# Side-chain substitutions in a minibinder against a bacterial DUF86 domain-containing protein

The target was a bacterial DUF86 domain-containing protein.

Target sequence: MKPNMPLDKDKYLNLTDDEVESIDQFLFRFSKLQDAIGEKLFKTILLYLEEKIENKPFIDILNKLEKLELLNDVVAWKELREDRNNLAHNYDDEPEETSEVINKLYSKKDLLISIYQQIKSYYLAKTKN

Starting binder sequence: PPLFSEGGEFERIFAREIRSDLREALRRGNPELIAFFLQVADDFGVDVSEVIREVRRERREPQ

The predicted pose of the binder on its target:
């Protein structure tokens, strides 16, 4: 069962066990997908474009992707990652804040798909035939 | 249960996209594209064995 989105403080405090489980699965899957993109896909595209990435800090990888127009909004990417990490810290401490972060991540679920679509389209355009 | 279905939606969408992209690369026969999308499939843990078999069958007996 999906909880009704968006959450507010009252809905958050009255979530059923099934709804909590659904939210937890969404957050887990969002985190795993974001990690696969950031730790693997970003490096794969740069490698196949013959860009030097050996021993570069992650921020340098993000800035290079932005410069190549493979990632439109490095700030938004970092913000989503910070929001994800903050949920692990603050999940039960503040219902209003927690609800707002969950709503934000949920509204950005298509962003991860669009990042893949942008990267694949760029590579297809650079690769003839 | 809904949790499994809901939790897998992102993965299913990504897997469908990646399989479609690899299928097109295989049909074009472009080795650079094939290598790239095979690596992307590995990055996301997407099984592509059926896509490869499908395109092999098409090459044997195209319609």
């Amino acid at each position: 069962m999906k909880p009704n989105m968006p959450l507010d403080k009252d809905k958050y405090l009255n979530l059923t066990d099934d709804e909590v489980e659904s939210i937890d699965q969404f957050l887990f899957r969002f985190s795993k997908l974001q990690d696969a993109i950031g730790e693997k896909l970003f490096k794969t595209i740069l490698l196949y474009l013959e860009e030097k990435i050996e021993n570069k800090p992650f921020i340098d990888i993000l800035n290079k992707l932005e410069k190549l127009e493979l990632l439109n909004d490095v700030v938004a990417w970092k913000e989503l990652r910070e929001d994800r990490n903050n949920l692990a810290h603050n999940y039960d401490d503040e219902p209003e804040e927690t609800s707002e972060v969950i709503n934000k991540l949920y509204s950005k679920k298509d962003l991860l798909i669009s990042i893949y679509q942008q990267i694949k389209s760029y590579y297809l355009a650079k690769t003839k035939n | 249960p809904p949790l499994f279905s809901e939790g897998g939606e992102f993965e299913r969408i990504f897997a469908r996209e990646i399989r479609s992209d690899l299928r097109e690369a295989l049909r074009r026969g472009n080795p650079e594209l094939i290598a790239f999308f095979l690596q992307v499939a590995d990055d996301f843990g997407v099984d592509v064995s059926e896509v490869i078999r499908e395109v092999r069958r098409e090459r044997r007996e195209p319609q």

All structures and binding effects described here are computed estimates and would have to be confirmed by experiment.

## The binder's N-terminal region and helix 2

Round 1 applied E6D to helix 1 of the starting design, the initial reference, and computed binding stayed about the same. The glutamate had no persistent target contact, and the shorter aspartate only grazed target K2. With little to lose or gain, the reference stood.

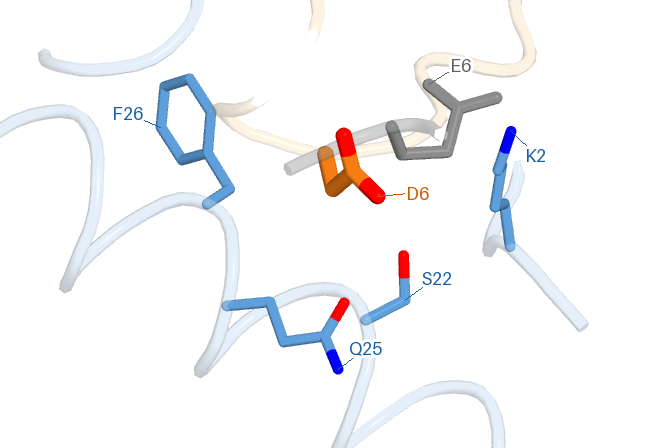
E6D near target K2, S22, Q25 and F26, with the old side chain in gray, the new one in orange and target residues in blue. Only one of the repeated predictions is pictured each time, with dashes for its possible hydrogen bonds; a bond that most other predictions lack is treated as absent in the text.

In round 2, F37R in helix 2 was predicted to weaken binding greatly. The phenylalanine had rested against target K120 and L124, whereas the variant could not be placed on the target with confidence. Arginine probably suited this site poorly, replacing a nonpolar ring with a positive charge beside a lysine. F37 was retained.

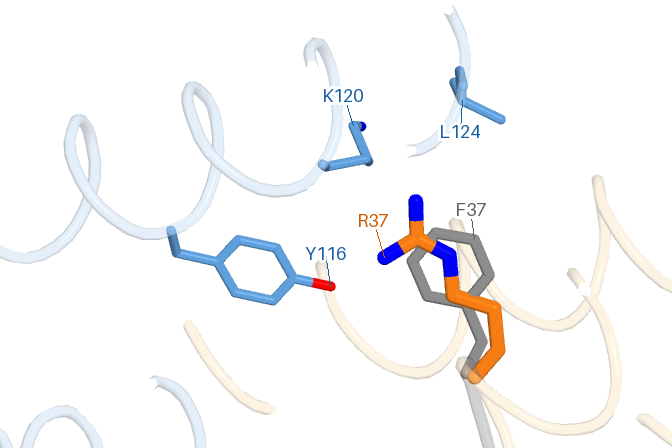
F37R with target Y116, K120 and L124.

Round 3 introduced L3F in the N-terminal loop, with no appreciable effect on computed binding. Leucine had brushed target S22; phenylalanine instead lay against target N4. Binder F4 also reached target I23, while binder N30 lost its hydrogen bond to the backbone of target N129. The rearrangement was not carried forward.

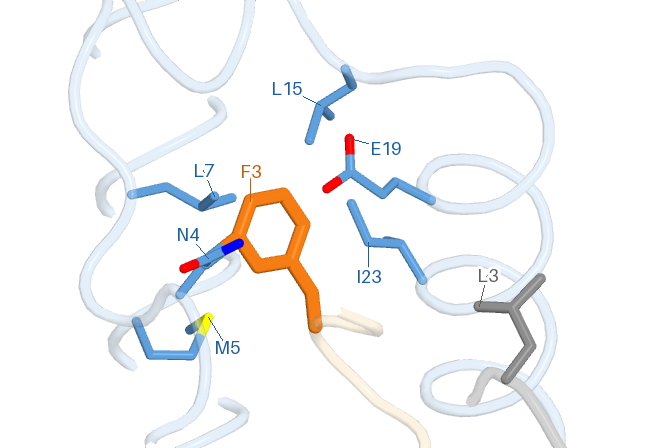
L3F with target N4, M5, L7, L15, E19 and I23, the old binder laid onto the new pose.

## Polar contacts and packing along both helices

With I13R in helix 1, round 4 produced a design predicted to bind more tightly. Isoleucine had packed against target I113. Arginine preserved that contact and added a salt bridge to target D110, suggesting that its aliphatic stem could serve the hydrophobic role while its charged tip reached the carboxylate. Elsewhere, binder F10, E11 and A35 gained packing against target L112, L33 and Y48, respectively. This design became the reference.

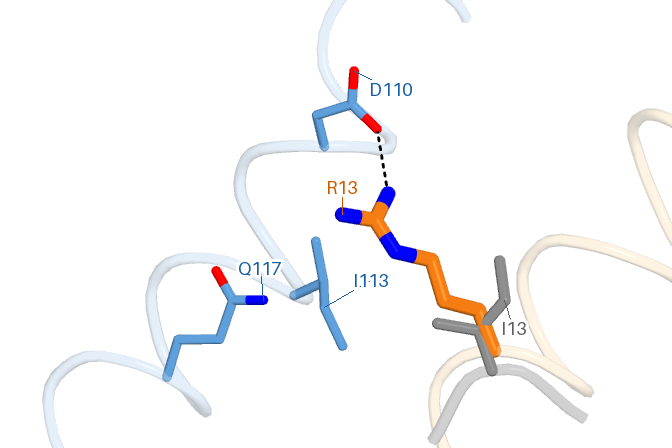
I13R with target D110, I113 and Q117.

E6Y, in round 5, left the modelled interaction about as strong as before. In the new reference, E6 lay against target Y106 and formed a hydrogen bond to it, but tyrosine made only glancing contact there. That bond therefore appeared dispensable, although the substitution offered no advantage and E6 stayed.

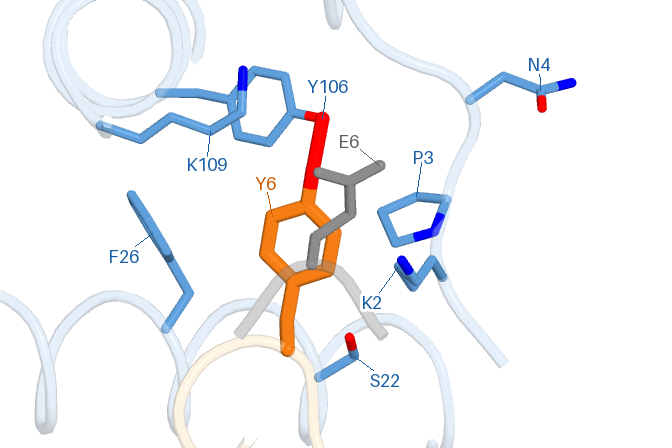
E6Y with target K2, P3, N4, S22, F26, Y106 and K109.

Round 6 placed V40Y in helix 2, and computed binding went down sharply. Valine had packed against target Y116, and the tyrosine variant had no reliable bound arrangement. The likeliest explanation was that a space suited to a compact side chain could not accommodate a phenolic ring. The reference kept V40.

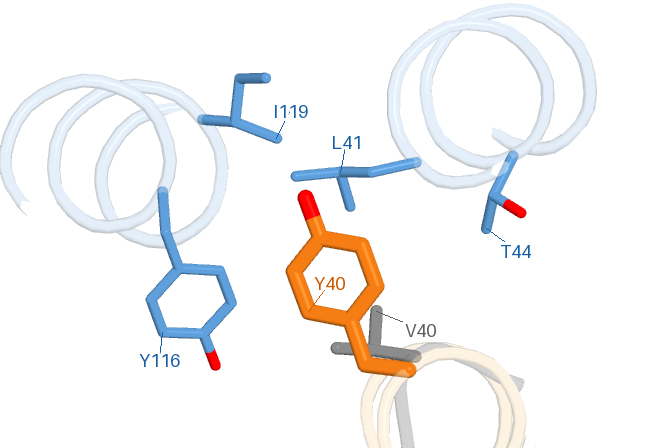
V40Y with target L41, T44, Y116 and I119, the variant laid onto the earlier design's pose.

The E11Q substitution of round 7 was computed to be roughly neutral. In helix 1, glutamate had formed a salt bridge with target R29 and packed against R29 and L33. Glutamine gave up the charge and the L33 contact but still lay along R29 and hydrogen-bonded to it. A neutral polar partner seemed sufficient, but E11 remained in the reference.

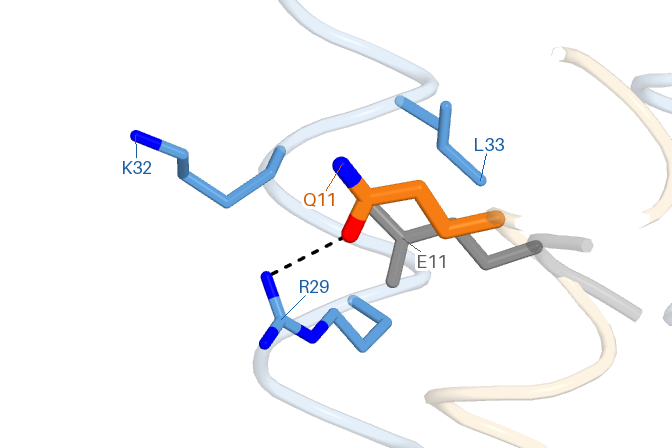
E11Q with target R29, K32 and L33.

Round 8 tested D43N in helix 2, and predicted binding scarcely moved. Both residues packed against target K40 and hydrogen-bonded to target T44, which implied that the negative charge mattered little. Binder N30 gained a hydrogen bond to the backbone of target K128, without evident benefit. The reference was unchanged.

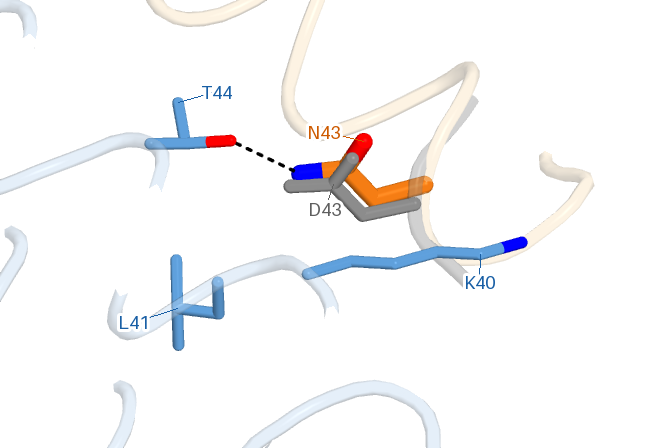
D43N with target K40, L41 and T44.

In round 9, L3F was applied to the reference carrying R13 and again made little difference to computed binding. Leucine had no stable contact in this background, whereas phenylalanine lay against target N4, L7, L15 and E19, and binder N30 bonded to the target K128 backbone. The added contacts did not translate into a predicted gain, and L3 was kept.

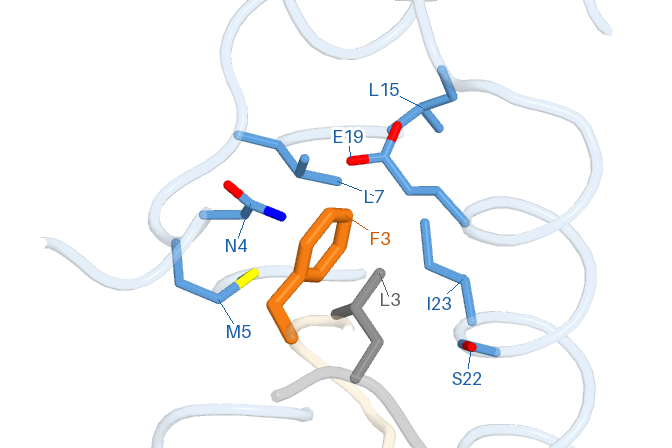
L3F with target N4, M5, L7, L15, E19, S22 and I23.

## Aromatic positions in the two helices

F10G, the helix 1 substitution of round 10, was computed to be highly unfavorable. The ring had been nestled among target F26, F30, L33, K109 and L112, and with glycine no trustworthy complex emerged. Removing the side chain presumably left this largely hydrophobic patch unfilled, and glycine may also have destabilized the helix. The variant was discarded.

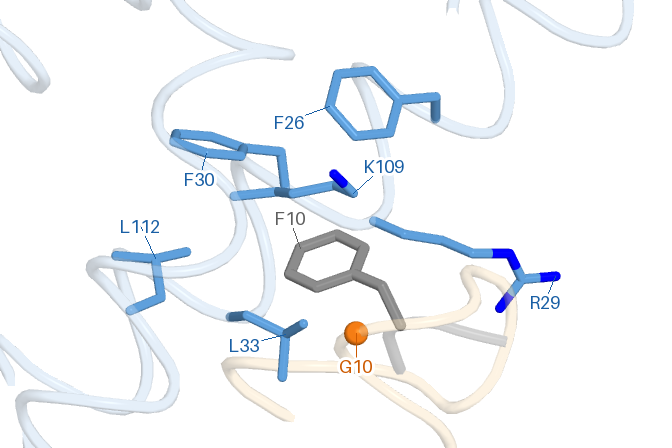
F10G with target F26, R29, F30, L33, K109 and L112, the variant laid onto the earlier design's pose.

Round 11 made F36L in helix 2, and the modelled interaction became much weaker. Phenylalanine had spanned target T44, I45, Y48 and Y123, of which leucine reached only Y123. Binder F10, E11 and Q39 also lost packing against target L112, L33 and Y48, respectively, although binder R28 gained a hydrogen bond to the target L124 backbone. Hydrophobicity alone seemed insufficient at a site that used the ring's breadth, so F36 stayed.

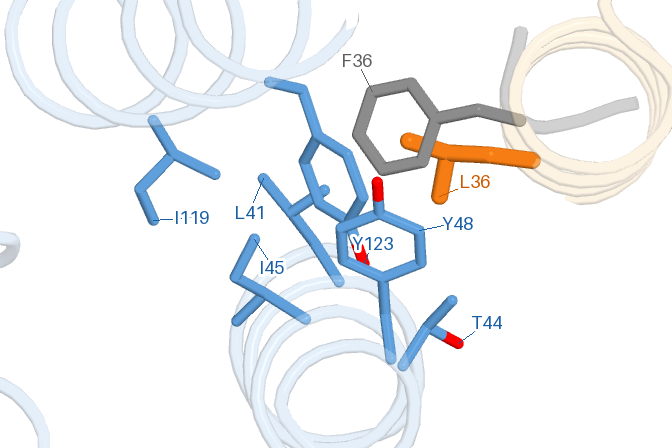
F36L with target L41, T44, I45, Y48, I119 and Y123.

In round 12, F10M was predicted to strengthen binding. Methionine maintained the contacts with target F26, F30 and K109, gave up L33 and L112, and added R29. Binder F4 and E6 gained packing against target K2 and K109, respectively, and binder E11 formed a salt bridge with target K32. Read alongside F10G, this suggested that the site needed nonpolar bulk but no ring, and that a flexible chain let neighboring residues settle more favorably. The design with R13 and M10 became the reference.

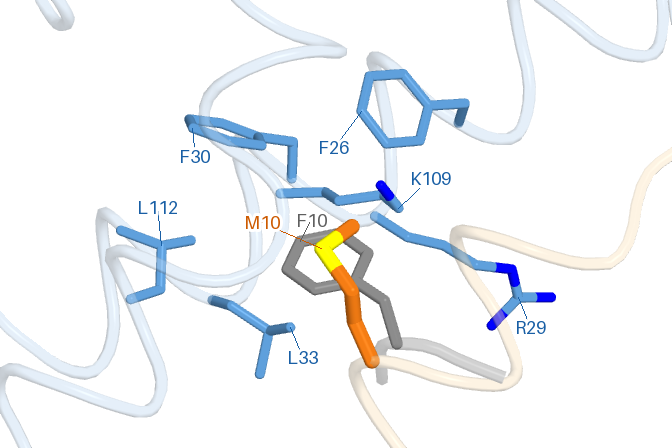
F10M with target F26, R29, F30, L33, K109 and L112.

## The flank of helix 2 and the N-terminal loop

Computed binding held about level when round 13 introduced Q39K in helix 2. Lysine packed against target T44 and Y48 as glutamine had, probably because either side chain could offer its methylene groups. Binder F4 lost contact with target K2, and binder A35 lost its packing against target Y48, at little apparent cost. The substitution was not adopted.

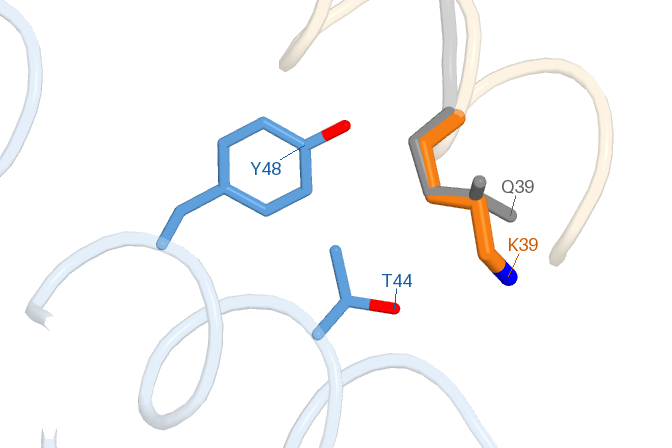
Q39K with target T44 and Y48.

Round 14 brought F4N to the N-terminal loop, and the variant was predicted to bind about as tightly as the reference. Phenylalanine had lain against target K2, S22 and F26, with a backbone hydrogen bond to S22, while asparagine held no lasting contact. As with L3F, the loop's contacts appeared to contribute little. F4 remained.

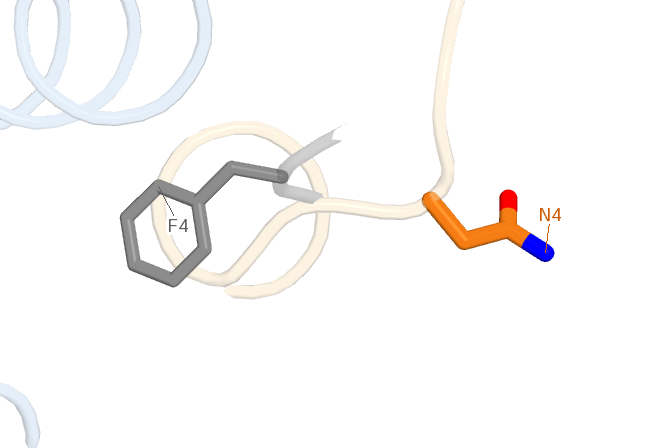
F4N, with the old binder laid onto the new pose and no target residue close enough to be drawn.

## Helix 1 beside target Y116

For E17F in round 15, computed binding went down steeply. Glutamate had packed against target Y116 and Q117, hydrogen-bonded to Q117 and formed a salt bridge with target K120. Phenylalanine made no consistent contact, and the binder shifted on the target, with binder F4 leaving target K2 and binder E6 leaving target F26 and K109. The carboxylate's polar interactions, which a phenyl ring could not reproduce, had probably helped hold the helix in position. E17 was retained.

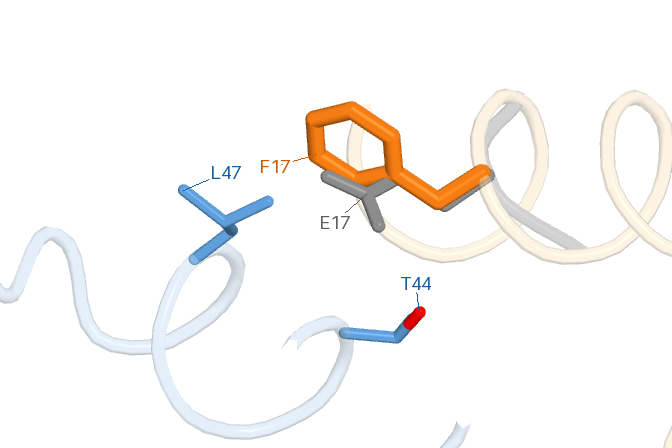
E17F with target T44 and L47, the old binder laid onto the new pose.

In round 16, F14Y was predicted to weaken binding. Tyrosine preserved the phenylalanine's packing against target L33, I37, L112, I113 and Y116 and added hydrogen bonds to the backbone of L112 and I113. Binder N30 also bonded to the target T127 backbone. These contacts did not explain the decline, though burying a hydroxyl in so nonpolar a pocket may have cost more than the bonds returned. The reference kept F14.

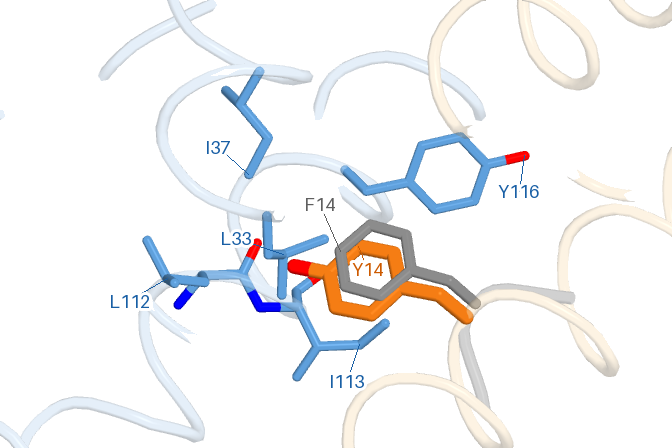
F14Y with target L33, I37, L112, I113 and Y116.

## What the predictions favored at this interface

The best design overall carried I13R and F10M and was predicted to bind more tightly than the starting design, with a confidently modelled interface.

Final binder sequence: PPLFSEGGEMERRFAREIRSDLREALRRGNPELIAFFLQVADDFGVDVSEVIREVRRERREPQ

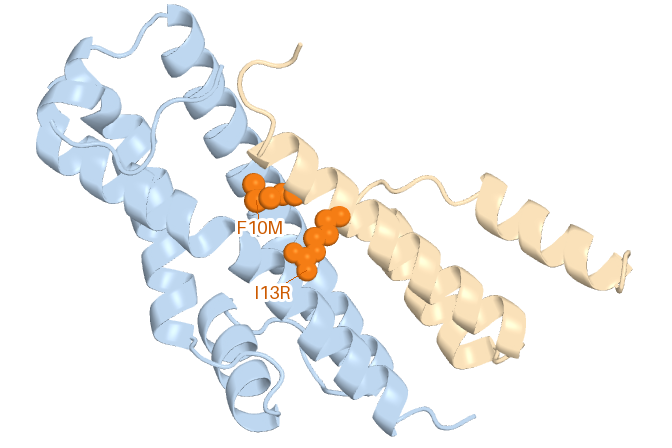
The final complex, with the target in pale blue, the binder in pale orange and the side chains that differ from the start as orange spheres.

The predictions favored a hydrophobic core supplied by both binder helices. In helix 1, this meant flexible nonpolar bulk at position 10, against target F26 and F30, and phenylalanine at position 14, in the pocket around target I37, L112 and Y116. Helix 2 fared best with phenylalanine at position 36, reaching from target T44 to Y123, a nonpolar ring at position 37, against target K120 and L124, and compact valine at position 40. Binder I18, L33 and F44 also packed against the target but were never varied.

Beside this core, the predictions favored arginine at binder position 13, paired with target D110, and glutamate at position 17, paired with target Q117 and K120. Binder positions 3, 4, 6, 11, 39 and 43 tolerated the substitutions tried, without a computed gain. The changes to avoid were removing the side chain at position 10, shrinking F36, enlarging V40, placing a positive charge at position 37, adding a hydroxyl to F14 and exchanging the carboxylate of E17 for a nonpolar ring.